# A minibinder against a bacterial signal recognition particle target

## The starting design and its pose

The starting design is a helical minibinder of 94 residues that lays its second helix across a largely hydrophobic surface of the target. That target is a bacterial protein annotated as RNA signal recognition particle, possibly a single domain of it. All structures and binding outcomes here come from scoring predicted complexes, and none is measured.

Target sequence: MSEYVDGFVIPVPKENIEKYEEIATKAGEIWKEYGALDYRETLLDDPTSPDLVSFLNLAGAKEGETVAFSWITYESKEHRDSVNEKVMADPRINEMCGVEEVFDCKRMAYGGFETLVHISRNKI

Starting design: GKLTKEDVIEFFKSFGFFFFMFLDMLLRKARKEGSPAEPVLKEAKKVLRESGNDAAYQYLADHLDEIDLLDLLDAFPAKNPAILEFKDRYRASR

The predicted pose of the binder on its target:
């Protein structure tokens, strides 16, 4: 079976990055506890190439926003489904969520990806 | 008491920031199990993308009679007090 990836592209208001990081840290610990192989949150640093499509444009980022490019990896699609069920059943998911919107969910891209090629220096 | 539309809204709202993942996960379970809830969950996901969280909560509440969430939620690992309380109230109102 090939590894599976949940991928995210999210426009995040710059004033909300600290809150975003706080939530992502707690969420990442829960995903890891239930068996996710890797949990990564990254922020756009080099946003512009004149010859290529911008992540700012892909994400629909507005003035004052940056882009999170993030992923969670799993052993397989079946493993991803199992981990997600356990995570959503963990009461810390309901406990960590404030009522405040950290980003506009309508402008989030989220999806599952089958690994096509995986090459790394170290086995994990 | 009988499960109200507001109770359904509060249930889904309790997932907050993670509601989209919970909804997506419910849809995947419905597809795998052949649940009759699949069309309603699929439409709720579209409403979420087009109109946001509050509209999706309302849509799910308005279509509760068309979904049998108990079968989907019973297959779910049940440590979550929000899920457990909702299941208890859902059974009581049937």
């Amino acid at each position: 079976m090939s590894e599976y990836v949940d991928g995210f592209v999210i426009p995040v208001p710059k004033e909300n990055i600290e809150k975003y990081e706080e939530i992502a840290t707690k969420a990442g610990e829960i995903w890891k506890e239930y068996g996710a192989l890797d949990y990564r949150e990254t922020l756009l640093d080099d946003p512009t190439s004149p010859d290529l499509v911008s992540f700012l444009n892909l994400a629909g980022a507005k003035e004052g926003e940056t882009v999170a490019f993030s992923w969670i990896t799993y052993e397989s699609k079946e493993h991803r489904d199992s981990v997600n069920e356990k995570v959503m059943a963990d009461p810390r998911i309901n406990e960590m969520c404030g009522v405040e919107e950290v980003f506009d969910c309508k402008r989030m891209a989220y999806g599952g990806f089958e690994t096509l090629v995986h090459i790394s220096r170290n086995k994990i | 008491g009988k499960l109200t539309k507001e109770d359904v809204i509060e249930f889904f709202k309790s997932f907050g920031f993670f509601f989209f993942m919970f909804l997506d996960m419910l849809l995947r379970k419905a597809r795998k199990e052949g649940s009759p809830a699949e069309p309603v969950l699929k439409e709720a996901k579209k409403v979420l993308r087009e109109s946001g969280n509050d509209a999706a909560y309302q849509y799910l509440a308005d279509h509760l009679d068309e979904i049998d969430l108990l079968d989907l939620l019973d297959a779910f690992p049940a440590k979550n007090p929000a899920i457990l309380e909702f299941k208890d109230r859902y059974r009581a109102s049937r």

On the binder's second helix, Phe18 sits among the target's Ile23, Ala27, Trp31, Met88, Ile93, Met96 and Cys97. Binder Phe20 rests on target Phe8, Met108 and Tyr110, while binder Met21, Phe22 and Met25 gather around target Met88. Further along, binder Arg28 and Lys29 form salt bridges with target Asp81 and Glu85. A binder loop, from Phe76 to Asn80, lies beside target Ala89. Each candidate is made from the running best and compared with it.

## The second helix and the loop beside it

The first candidate, R28Y/N80D, is predicted to weaken binding. Binder Tyr28 merely leans on target Asp81, where arginine made a salt bridge. In the loop, binder Asp80 keeps hydrogen bonds to target Ala89 and Asn94 but loses the one to the Met88 backbone, plausibly because aspartate lacks the amide donor of asparagine. Either mutation could be responsible.

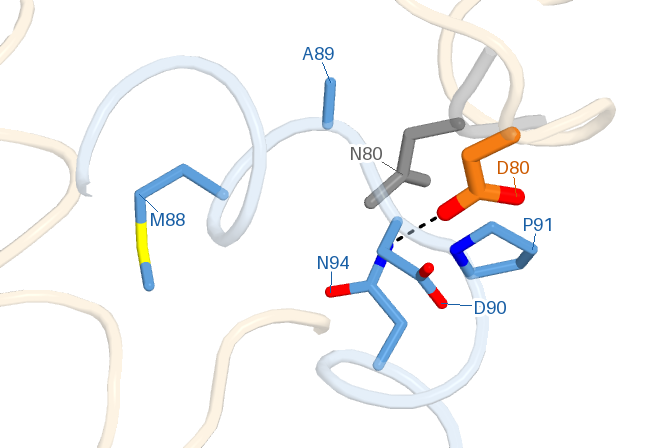
N80D beside target Met88, Ala89, Pro91 and Asn94, with the old side chain gray, the new one orange and the target's residues blue. In every panel, a dashed line is a polar contact in that particular model; the text follows the consensus of the predictions, so the two can differ.

With F20Y/M25K, predicted affinity decreases sharply, and the binder can no longer be placed reliably. Binder Phe20 had covered target Phe8, Met108 and Tyr110, and Met25 had lain against target Glu85 and Met88. A hydroxyl or a charge may be costly to bury at these sites, though the two effects cannot be separated.

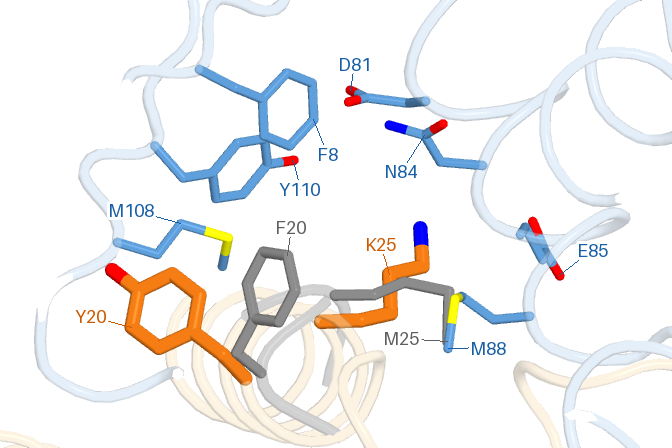
F20Y and M25K with target Phe8, Glu85, Met88, Met108 and Tyr110.

R28K/E50I leaves predicted affinity essentially unchanged. Binder Lys28 stays near the like-charged target Arg80 and gives up the salt bridge to Asp81, while position 50, on the third helix, only grazes target Lys106 before and after. The bridge therefore appears dispensable.

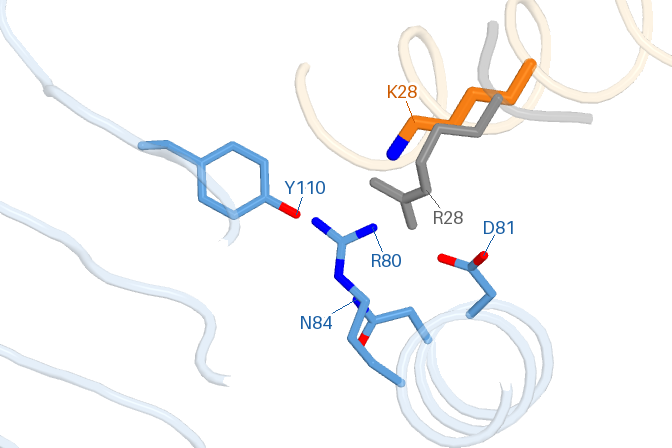
R28K near target Arg80 and Asp81.

Nor does R49A/P81V make an appreciable difference to predicted binding. Binder position 49 just brushes target Lys106 as either arginine or alanine. Binder Pro81, on the sixth helix, had rested against target Pro91, which valine scarcely reaches.

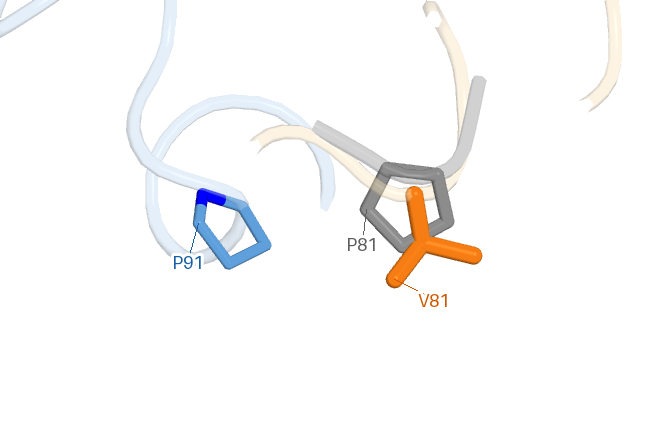
P81V opposite target Pro91.

The single mutation F18E is predicted to weaken binding severely. The binder's phenyl ring had filled the pocket lined by target Ile23, Ala27, Trp31, Met88, Ile93, Met96 and Cys97, and with glutamate no convincing complex emerges. The likely cost is twofold: lost hydrophobic packing, and a carboxylate that would have to shed its water in a nonpolar cavity.

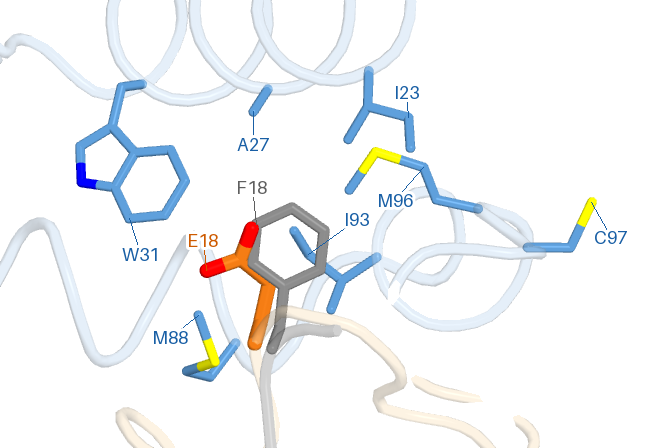
F18E in the pocket that includes target Ile23, Trp31, Met88 and Ile93.

Predicted affinity decreases with N80I. Binder Ile80 still touches target Ala89 but loses asparagine's hydrogen bonds to Asn94 and to the backbones of Met88 and Ala89. Since this mutation stands alone, it suggests that the site suits a polar amide better than a hydrocarbon of similar size.

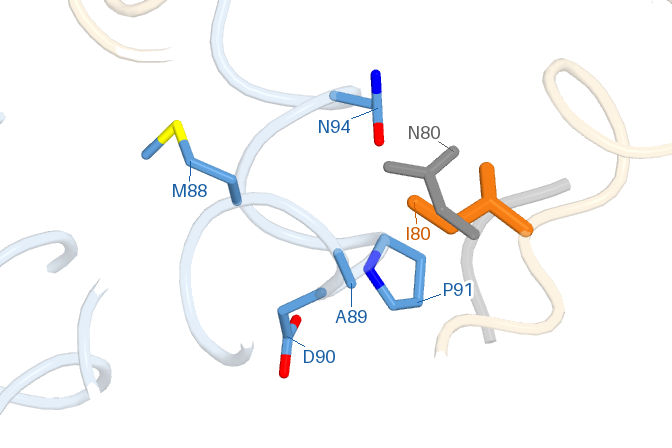
N80I beside target Met88, Ala89 and Asn94.

For K29A/S93A, predicted affinity holds about level. Binder Ala29 forfeits the salt bridge to target Glu85, and binder position 93 has no lasting contact in either form. Charge pairs at an interface's edge compete with water, which may explain why this one is so easily spared.

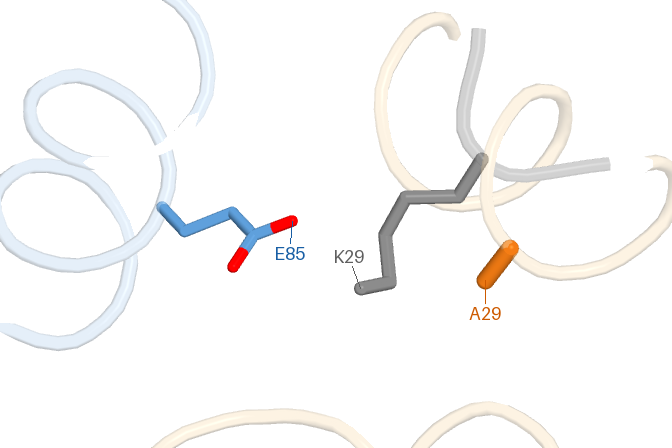
K29A opposite target Glu85.

F18H/D24E brings a large decrease in predicted affinity, with no dependable pose. Histidine keeps a ring at binder position 18, but a smaller and more polar one, probably ill suited to the nonpolar pocket. Binder Asp24 had touched target Tyr110, so its replacement may also contribute.

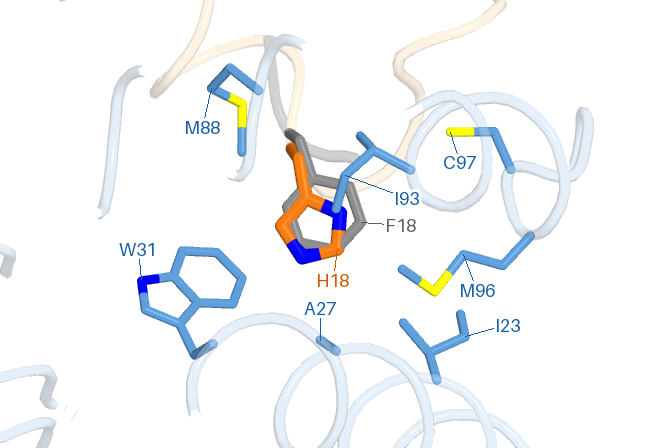
F18H among target Ile23, Ala27, Trp31, Met88 and Ile93.

## Around the target's Ala89 and Pro91

K79Y/N80T is predicted to weaken binding. Binder Tyr79 trades lysine's hydrogen bond to target Tyr34 for packing on Lys86 and Ala89. Binder Thr80 touches target Ala89, Asp90 and Pro91 but makes none of asparagine's hydrogen bonds. The result agrees with N80I, although the tyrosine may share responsibility.

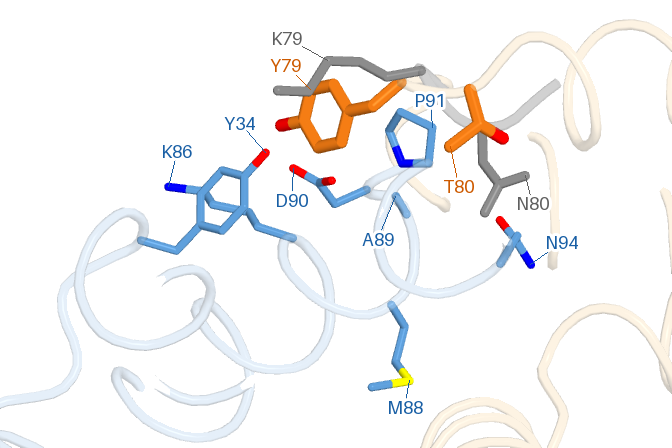
K79Y and N80T with target Tyr34, Lys86, Ala89, Pro91 and Asn94.

On its own, P81V has no clear effect on predicted affinity. Binder Val81 makes no persistent contact with the target, so the original packing against target Pro91 seems to contribute little.

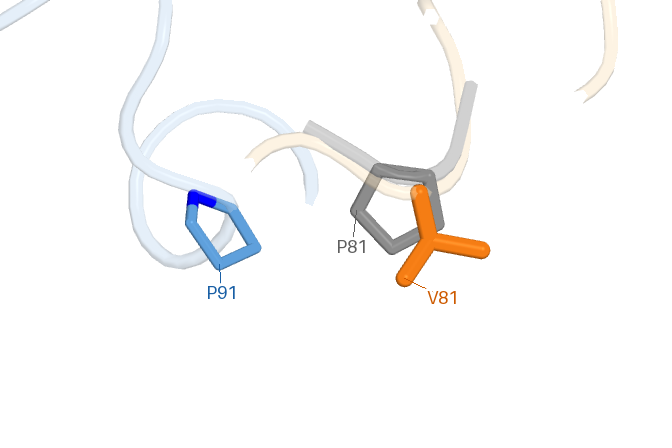
P81V shown with target Pro91.

Predicted affinity increases with F76M. Binder Met76 retains the ring's contacts with target Glu85 and Ala89 and also reaches Met88. A flexible side chain may fit this helical surface more closely than a rigid ring does. The candidate becomes the running best.

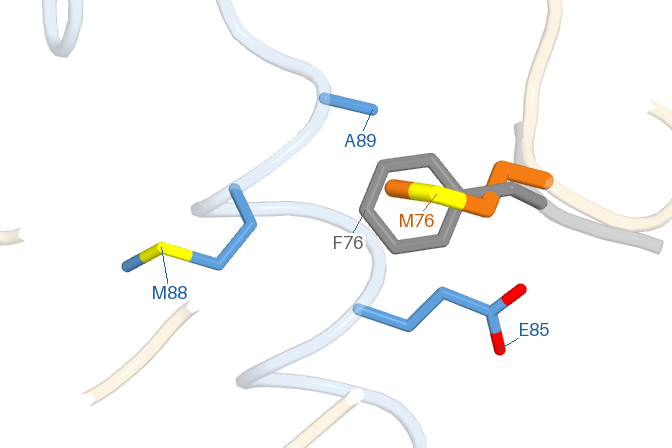
F76M against target Glu85, Met88 and Ala89.

## The flanks of the hydrophobic pocket

F15D/D24I is predicted to weaken binding greatly, leaving the pose undetermined. Binder Phe15, on the first helix, had packed against target Asn94, and aspartate would put a charge close to the hydrophobic pocket. Binder position 24, next to target Tyr110, meanwhile loses its charge. Neither mutation is tested alone, so the cause remains open.

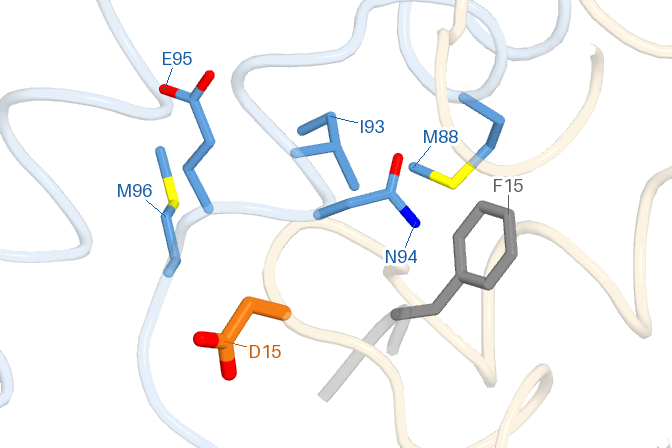
F15D laid onto the earlier design's pose, near target Ile93, Asn94 and Met96.

F17I/L48F is predicted to strengthen binding. In the running best, binder Phe17 reaches from its loop to target Tyr20, Ile23, Val99 and Phe103; isoleucine keeps Ile23 and Phe103 and gains Cys105. On the third helix, binder Phe48 keeps leucine's contact with target Cys105 and extends to Lys106. The smaller and larger side chains may together cover this target loop better, and both are carried forward.

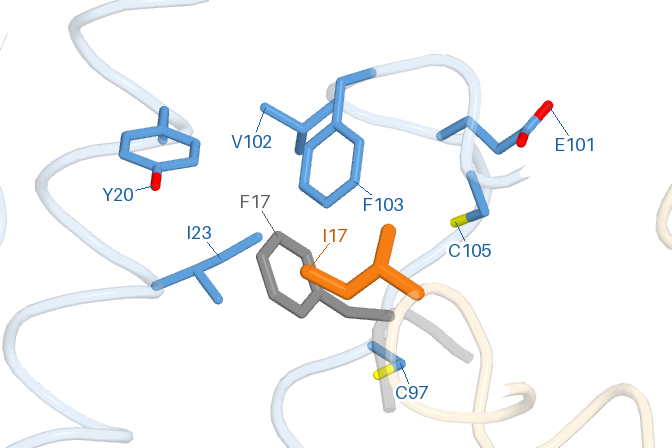
F17I with target Tyr20, Ile23, Phe103 and Cys105.

With M25V/A78T, predicted affinity increases. Binder Val25 keeps methionine's contacts with target Glu85 and Met88 and adds Asn84. Binder Thr78 forms a hydrogen bond to the target's Ala89 backbone, where alanine had no stable contact. Closer packing, the new bond or both could account for the gain, and the pair joins the running best.

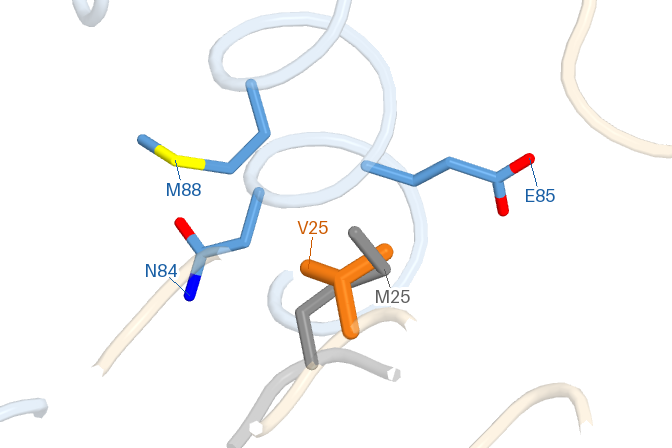
M25V against target Asn84, Glu85 and Met88.

A steep decrease in predicted affinity follows F18M/F22V. Binder Met18 still touches target Trp31, Met88, Ile93 and Cys97 but no longer reaches Ile23, Ala27 or Met96. Binder Val22 stays on target Met88 with a smaller side chain. Hydrophobicity alone may not suffice when the pocket is underfilled, though the valine could also be costly.

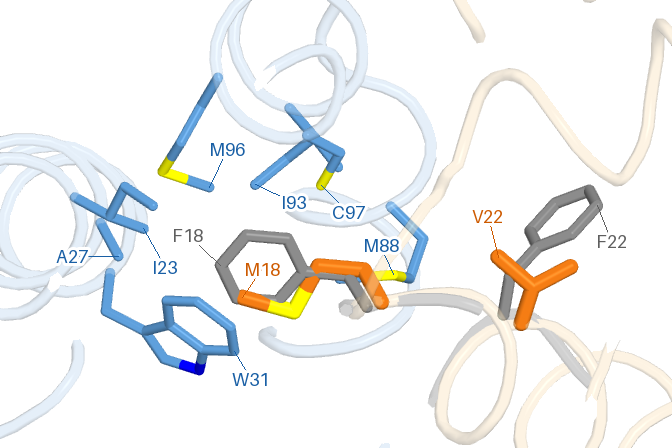
F18M and F22V with target Ile23, Ala27, Trp31, Met88 and Met96.

## The binder's periphery

L3M/Y57R leaves predicted affinity much as it was. Neither binder position, one near the amino terminus and the other on the fourth helix, engages the target consistently before or after mutation.

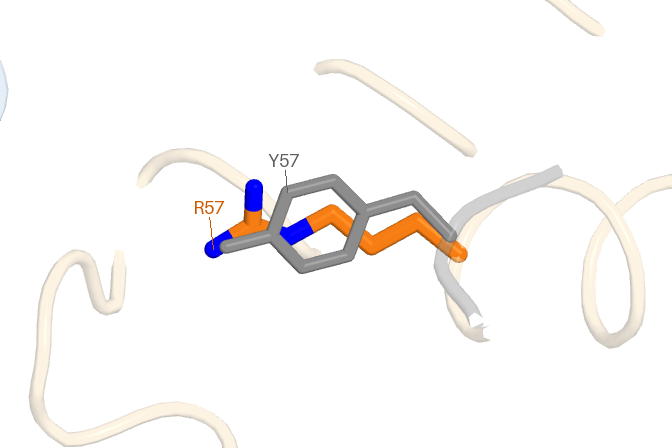
Y57R, with no target residue close enough to be drawn.

## What the target favors

The best design overall carries F17I/M25V/L48F/F76M/A78T. Its interface is modelled with confidence, and its predicted affinity is far higher than that of the starting design.

Final design: GKLTKEDVIEFFKSFGIFFFMFLDVLLRKARKEGSPAEPVLKEAKKVFRESGNDAAYQYLADHLDEIDLLDLLDAMPTKNPAILEFKDRYRASR

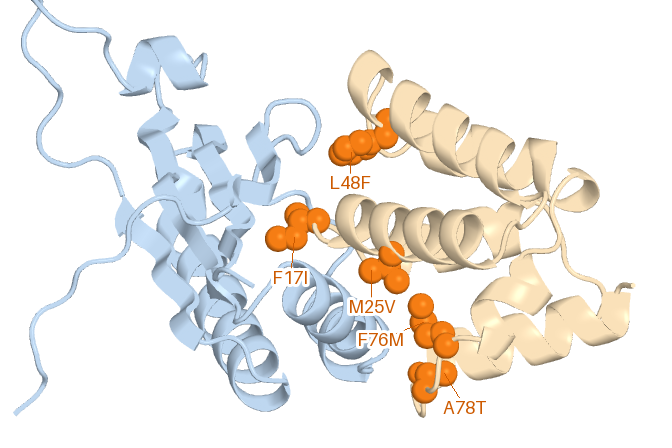
The final complex, with the target pale blue, the binder pale orange and the side chains that differ from the start as orange spheres.

Above all, the predictions favor a large nonpolar ring at binder position 18, filling the target pocket around Ile23, Trp31, Met88 and Ile93. Every candidate that replaces this phenylalanine fares far worse, although only glutamate is tested alone. Binder Phe15, Phe20, Met21 and Phe22 continue the hydrophobic face and are best retained, with the caveat that Met21 is never varied and the others change only in pairs.

Around that core, the predictions favor nonpolar side chains that fit closely: binder Met76 and Val25 along the target helix bearing Glu85 and Met88, and binder Ile17 with Phe48 near target Cys105. Only Met76 has a benefit shown in isolation. The binder's loop appears to need hydrogen bonding, with Asn80 directed at target Asn94 and Thr78 at the Ala89 backbone.

The salt bridges from binder positions 28 and 29 seem optional, as does the packing of binder Pro81. The changes to avoid, according to the predictions, are adding charge or polarity to the hydrophobic face, shrinking the side chain in the pocket, and replacing the amide of binder Asn80.